# Nanobody mutations against a YdhG-like protein

The target is a YdhG-like domain-containing protein from a Bacteroidia bacterium, and the sequence may be a single domain of it. The site comprises its N-terminus, helical surfaces bearing both charged and hydrophobic side chains, and an adjoining loop. Every structure and binding effect described here is predicted by computation, not measured.

Target: MNEKITDYIKNAPPGHREILEVLRGLILETVEGVVEEYKWRRPVFVKGSEFAYLRDASKHVALGFYKGHLLEDQKGLLEGEGIEMRHIKFHKLEDIDREQLKKWIAAASLG

Starting nanobody: QVQLVESGGGLVQPGRSLRLSCAASGYNVKYYRNAWYRQAPGKQRELVASISSVGSIKYADSVKGRFTISRDNGKNTVYLQMNSLKPEDTAVYYCNVYGSNYWGQGTQVTVSS

Co-folded model of the target and the binder:
Amino acid sequence: MNEKITDYIKNAPPGHREILEVLRGLILETVEGVVEEYKWRRPVFVKGSEFAYLRDASKHVALGFYKGHLLEDQKGLLEGEGIEMRHIKFHKLEDIDREQLKKWIAAASLG
Amino acid sequence: QVQLVESGGGLVQPGRSLRLSCAASGYNVKYYRNAWYRQAPGKQRELVASISSVGSIKYADSVKGRFTISRDNGKNTVYLQMNSLKPEDTAVYYCNVYGSNYWGQGTQVTVSS
Repeated sequence: MNEKITDYIKNAPPGHREILEVLRGLILETVEGVVEEYKWRRPVFVKGSEFAYLRDASKHVALGFYKGHLLEDQKGLLEGEGIEMRHIKFHKLEDIDREQLKKWIAAASLG
Repeated sequence: QVQLVESGGGLVQPGRSLRLSCAASGYNVKYYRNAWYRQAPGKQRELVASISSVGSIKYADSVKGRFTISRDNGKNTVYLQMNSLKPEDTAVYYCNVYGSNYWGQGTQVTVSS
């Protein structure tokens, strides 16, 4: 486990810490052989190439996908104005849909 | 700093039981999939059991029905109860955060008459 990512989570506000921990754990358990890197001032996850990041924002935690435009999003939950990058915001633990996120994380790690 | 410390290994006769413990510090076991691996001399490390953050459990076929993985979130500790031990279970046992390259030091289990 990357120590800089552990420190990033530890320094987050208490409510955001739990969200970050759950999301990190979900990425590690979903993507076999994932590499954790700290770059661009955030946790970044790599399988061949960078596929996801976590960001602790002032009012929420974001899980982002570098090629998020390729993800299936029938409910329109992914946000982002760029060509490829998409993200989803979490304000509380109850916002985390583990089944949906596992699907996106797995798909993102392949592409 | 993440640390994983395995304990509870030893020399036992076939048919006996051992309970392994993995004391974790520097992370909270409740948020992660925790795993036990083993490595016998001259063999590749193999997954023995894992338990997800939501309690979902997997076992290797060779230990199914004999081994039980569990977790105590209050003690930040992962356990492996090993019943009906066989000589083939002889190995160094490691706990690990699944999906990571972070490993404990291991504890030796030797099953011999």

Numbering is sequential along each chain and follows no antibody scheme. Residues belong to the nanobody unless labelled as the target's. Each variant is made from, and compared with, the incumbent, the best design up to that point.

## S53L and S100M

Ser53 in CDR2 hydrogen-bonds to target Arg98, and Ser100 in CDR3 rests against target Met1. With both enlarged, predicted binding is greatly reduced. The variant cannot be placed reliably on the target, so its contacts are unknown. Leucine cannot replace the serine hydroxyl's hydrogen bond, but either mutation could be responsible.

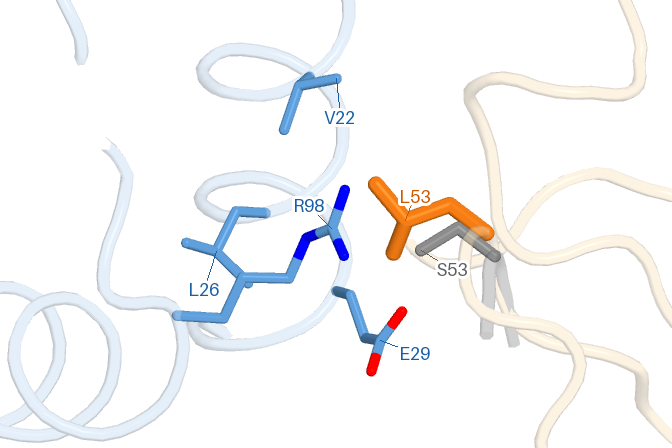
S53L with target Val22, Leu26, Glu29 and Arg98; close-ups show the old side chain in gray, the new in orange and target residues in blue. The close-ups each come from a single predicted structure, whose polar contacts are dashed; a bond that most other predictions lack is treated as absent in the text.

## V54E and G99N

Val54 in CDR2 lies against target Arg98, while Gly99 in CDR3 only grazes target Leu28 and Val34. The variant outperforms the starting design in silico and becomes the incumbent.

Glu54 keeps the contact and adds a salt bridge to target Lys102, despite nearby like charges on target Glu29 and Glu99. Asn99 hydrogen-bonds to the backbone of target Leu28, Val31 and Gly33 and meets target Val34. Ser53 also gains bonds to target Glu29, while Val2 loses one to target Glu3. Charge pairing and an amide suited to exposed backbone are both plausible contributors.

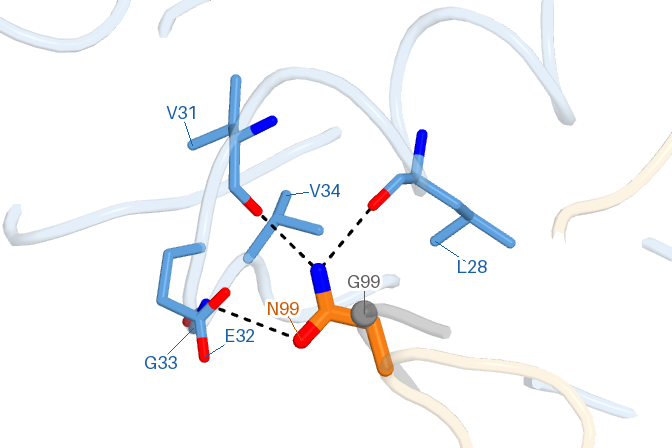
G99N with target Leu28, Val31, Glu32, Gly33 and Val34.

## S52G

Ser52 in CDR2 makes marginal contact with target Glu29. Removing its side chain leaves predicted binding unchanged, and the incumbent stays. Gly52 is equally peripheral. Salt bridges from Arg33 to target Glu29 and Glu54 to target Arg98 may offset a lost Ser53 backbone bond.

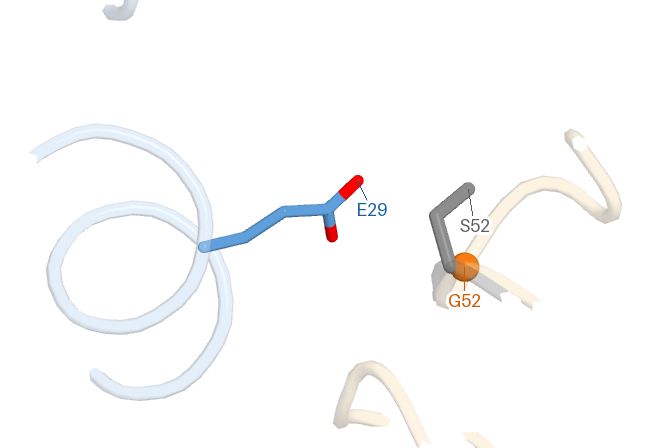
S52G beside target Glu29.

## S100Y

Ser100 sits against target Met1. The tyrosine variant performs about as well in silico and is not retained. Tyr100 keeps the contact and hydrogen-bonds to the backbone of target Met1, but Asn101 loses its own bond there, suggesting an even exchange.

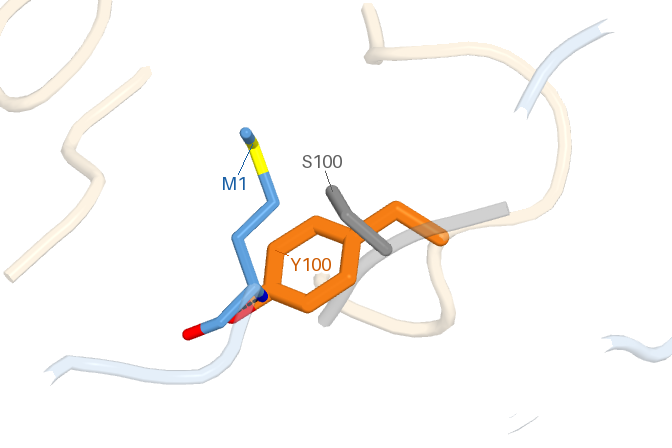
S100Y beside target Met1.

## N28T

Asn28 in CDR1 only brushes target Glu21. With threonine, predicted binding is improved, and the mutation joins the incumbent. Thr28 hydrogen-bonds to that glutamate through both backbone and side chain, and Tyr98 gains contact with target Glu32. The short, branched side chain probably positions its hydroxyl so that both donors reach the carboxylate.

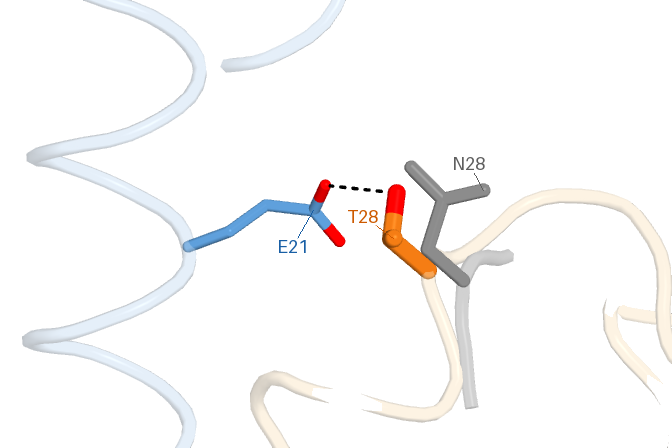
N28T beside target Glu21.

## G26S and E54L

Gly26 in CDR1 skims target Thr6; Glu54 contacts target Arg98 and pairs with target Lys102. The double mutant underperforms by a wide margin in silico and is discarded.

Ser26 lightly touches target Thr6 and Lys10. Leu54 still meets target Arg98 but cannot form the salt bridge. The Ser53 bond to target Arg98 and the Thr28 backbone bond to target Glu21 also disappear. Losing an acid beside basic residues is a likely cost, although Ser26 may share responsibility.

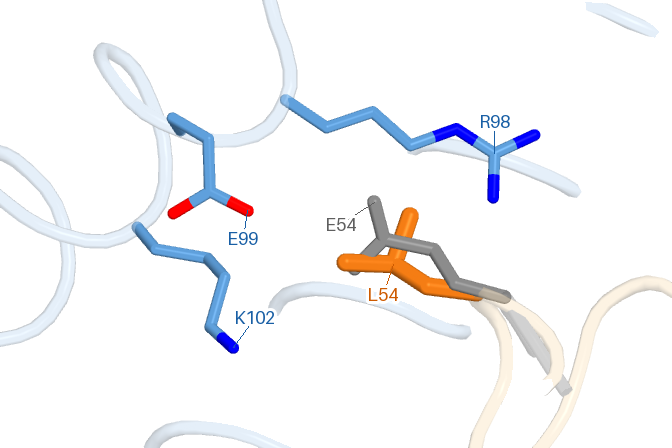
E54L with target Arg98, Glu99 and Lys102.

## Y27M

Tyr27 in CDR1 lies against target Met1. Methionine reduces predicted binding, so tyrosine stays. Met27 preserves the contact, yet Thr28 loses both bonds to target Glu21, and Tyr98 replaces Val97 against target Met1. The rigid ring may help hold the neighbouring residues in place.

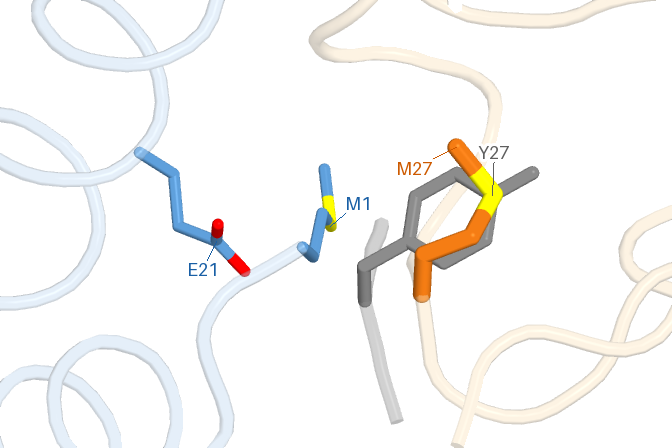
Y27M with target Met1 and Glu21.

## R33K

Arg33 in CDR1 has only slight contact with target Glu29 in the incumbent. Predicted binding is essentially unchanged with lysine, which is not adopted. Lys33 makes fuller contact with the glutamate, and either positive side chain appears acceptable beside this acid.

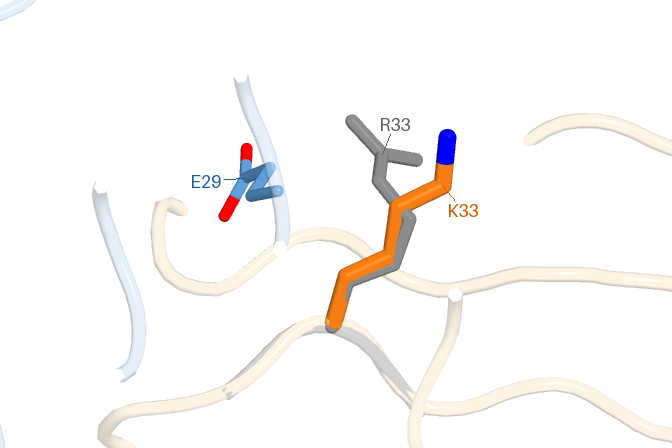
R33K beside target Glu29.

## N101D

Asn101 in CDR3 now has no consistent target contact. The aspartate variant matches the incumbent in silico and does not replace it. Asp101 hardly reaches target Met1, so its charge probably matters little. A new bond from Tyr31 to target Glu18 brings no evident benefit.

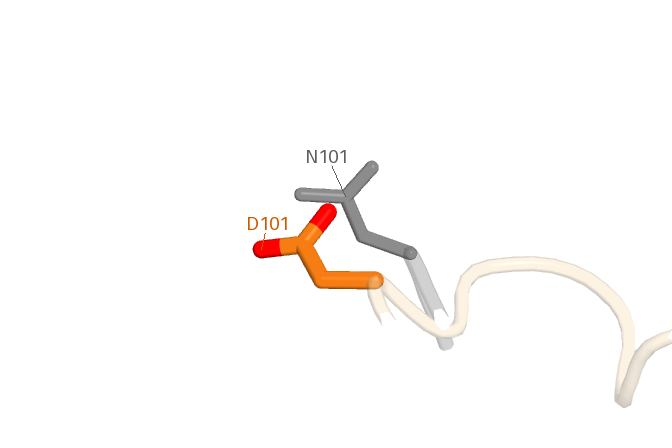
N101D, with no target residue near enough to draw.

## Y31Q and Y102F

Tyr31 in CDR1 covers target Glu21 and Val22, whereas Tyr102 in CDR3 just grazes target Met1. Predicted binding is sharply reduced, and both tyrosines are kept. No dependable binding arrangement emerges. Removing the ring from the target helix seems more disruptive than removing a peripheral hydroxyl, but the pair does not separate these effects.

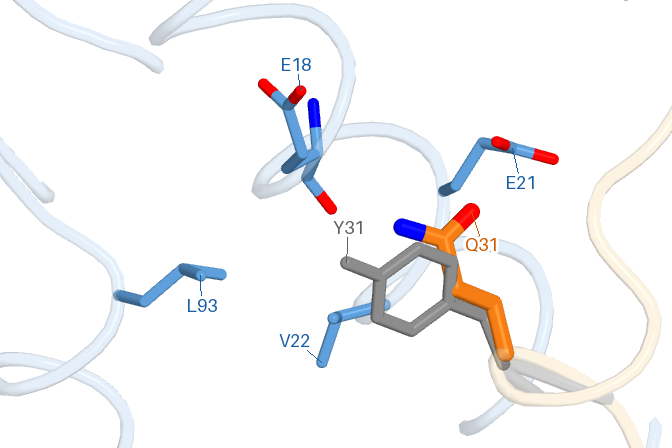
Y31Q, with the variant overlaid on the earlier design's pose, near target Glu18, Glu21, Val22 and Leu93.

## N99E

Asn99 hydrogen-bonds to the backbone of target Leu28, Val31 and Gly33. In silico the glutamate variant underperforms, and asparagine remains. Glu99 finds no stable contact, and Tyr98 loses its hold on target Glu32. A carboxylate cannot donate hydrogen bonds to backbone carbonyls and may be repelled by this acidic region, which supports a role for the amide.

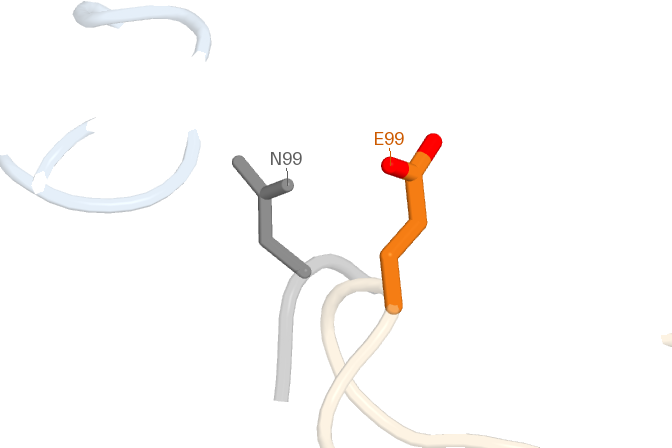
N99E, with the old binder overlaid on the new pose and no target residue near enough to draw.

## G26A

Gly26 makes glancing contact with target Thr6. Adding a methyl group improves predicted binding, and this variant becomes the incumbent. Ala26 only skims target Thr6 and Lys10, so the contacts do not explain the gain. Alanine may restrain the loop, though the similarly placed Ser26 showed no benefit when combined with E54L.

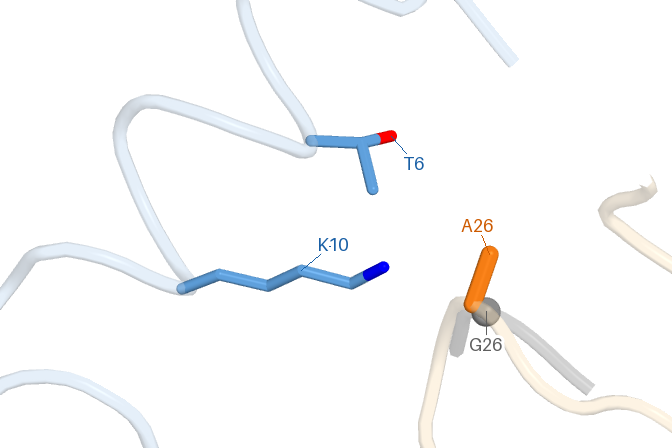
G26A with target Thr6 and Lys10.

## V97H

Val97 in CDR3 nestles against target Met1. The histidine variant strongly underperforms in silico and is dropped. His97 still contacts the methionine, but Thr28 loses both bonds to target Glu21, and Ser53 its backbone bond to target Glu29. A larger ring here may displace the other loops, a cost that a new Arg33 salt bridge to target Glu29 does not recover.

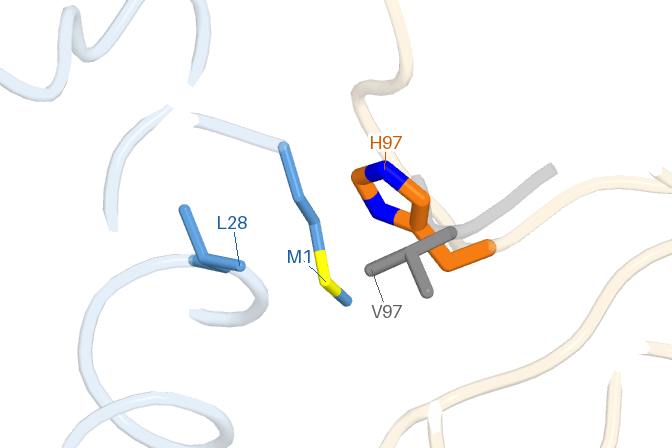
V97H with target Met1 and Leu28.

## Y31R and Y32M

Tyr31 contacts target Glu21 and Val22. Its CDR1 neighbour Tyr32 spans target Met1, Glu21, Arg24, Gly25 and Leu28 and hydrogen-bonds to the glutamate. Replacing both reduces predicted binding severely, and the incumbent stands.

Arg31 keeps the contacts, reaches target Glu18 and forms a salt bridge with target Glu21. Met32 retains only target Met1 and Glu21, without the hydrogen bond. Lost aromatic coverage probably outweighs the new charge pair, although neither mutation is tested alone.

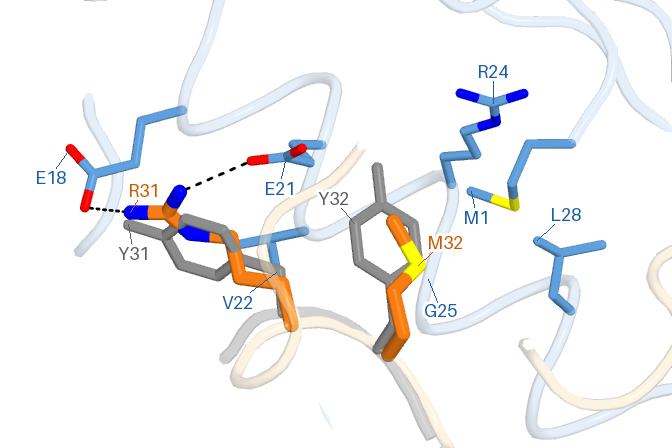
Y31R and Y32M with target Met1, Glu18, Glu21, Val22, Arg24, Gly25 and Leu28.

## S100Y with Ala26 and Thr28 present

In this incumbent, Ser100 both touches target Met1 and hydrogen-bonds to its backbone. Tyrosine now greatly reduces predicted binding and is rejected. Tyr100 keeps those interactions, adds a bond to the backbone of target Asn2 and reaches target Glu36, so the contacts do not account for the loss. Since S100Y was neutral earlier, its effect appears to depend on the rest of the design.

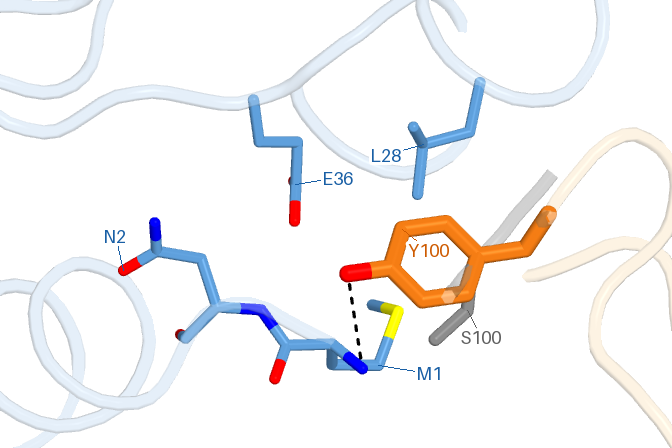
S100Y with target Met1, Asn2, Leu28 and Glu36.

## V97F

Val97 adjoins target Met1. With phenylalanine, the variant underperforms heavily in silico, leaving valine in place. Phe97 touches target Leu28 as well as Met1, but added contact need not mean better fit. Polar and nonpolar rings both fare badly here, which suggests limited space.

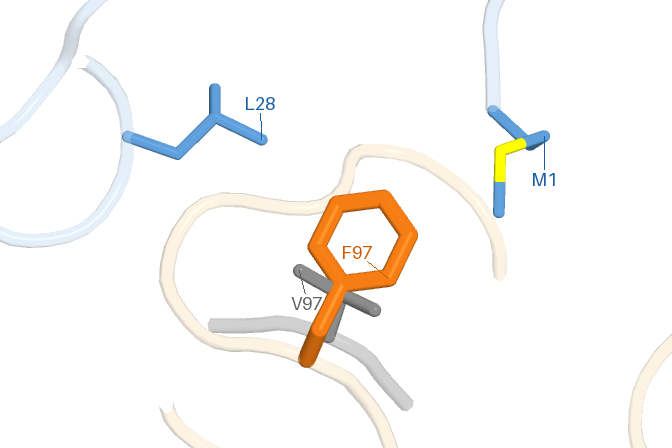
V97F with target Met1 and Leu28.

## Y27R

Tyr27 rests against target Met1. Predicted binding is much reduced by arginine, and the mutation is not kept. The nanobody shifts, and Arg27 meets target Thr6 instead. As with Y27M, Thr28 loses both bonds to target Glu21 and Val97 leaves target Met1, reinforcing the inference that the ring organizes this region.

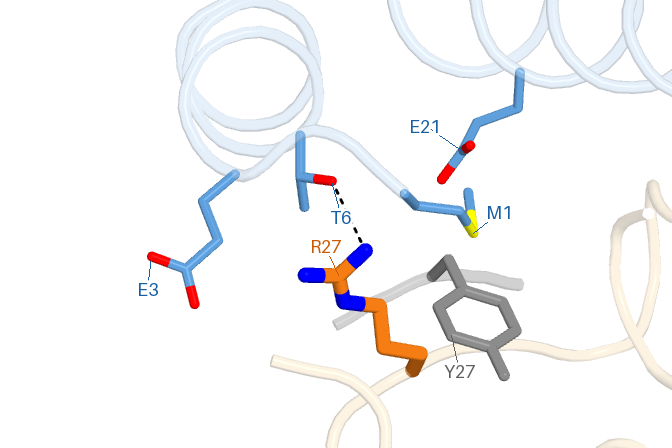
Y27R with target Met1, Glu3, Thr6 and Glu21.

## The final design

The best design carries G26A, N28T, V54E and G99N. It far outperforms the starting nanobody in silico, and its interface is predicted with confidence.

Final nanobody: QVQLVESGGGLVQPGRSLRLSCAASAYTVKYYRNAWYRQAPGKQRELVASISSEGSIKYADSVKGRFTISRDNGKNTVYLQMNSLKPEDTAVYYCNVYNSNYWGQGTQVTVSS

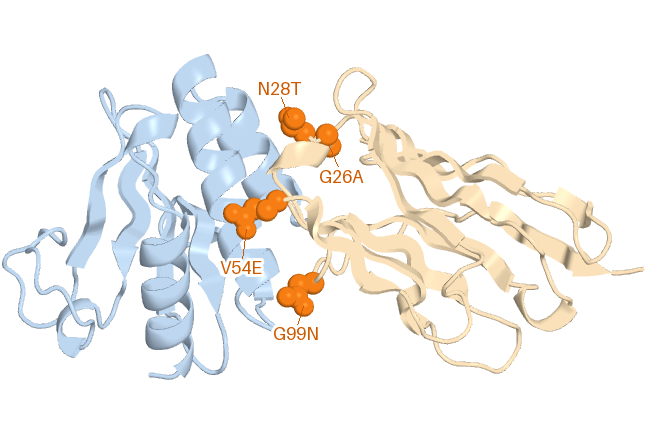
The final complex, with the target pale blue, the nanobody pale orange and side chains that differ from the start as orange spheres.

## What the predictions favor

Around target Met1, the predictions favor aromatic Tyr27, compact Val97 and small Ser100, joined by framework Gln3. Along the adjacent target helix, they favor the broad rings of Tyr31 and Tyr32, with Thr28 and Tyr32 hydrogen-bonding to target Glu21. Alanine is preferred to glycine at position 26.

The target loop suits a neutral amide, Asn99, that bonds to its backbone, while Tyr98 engages target Glu32. In CDR2, the favored design places the Ser53 hydroxyl between target Glu29 and Arg98, and acidic Glu54 against target Arg98 and Lys102. Positions 33, 52 and 101 tolerate the modest changes tried.

The predictions disfavor rings at 97, flexible replacements for Tyr27, an acid at 99 and, in the final background, tyrosine at 100. Replacing Tyr31 or Tyr32, or putting leucine at 53 or 54, also looks costly, though that evidence comes only from paired mutations.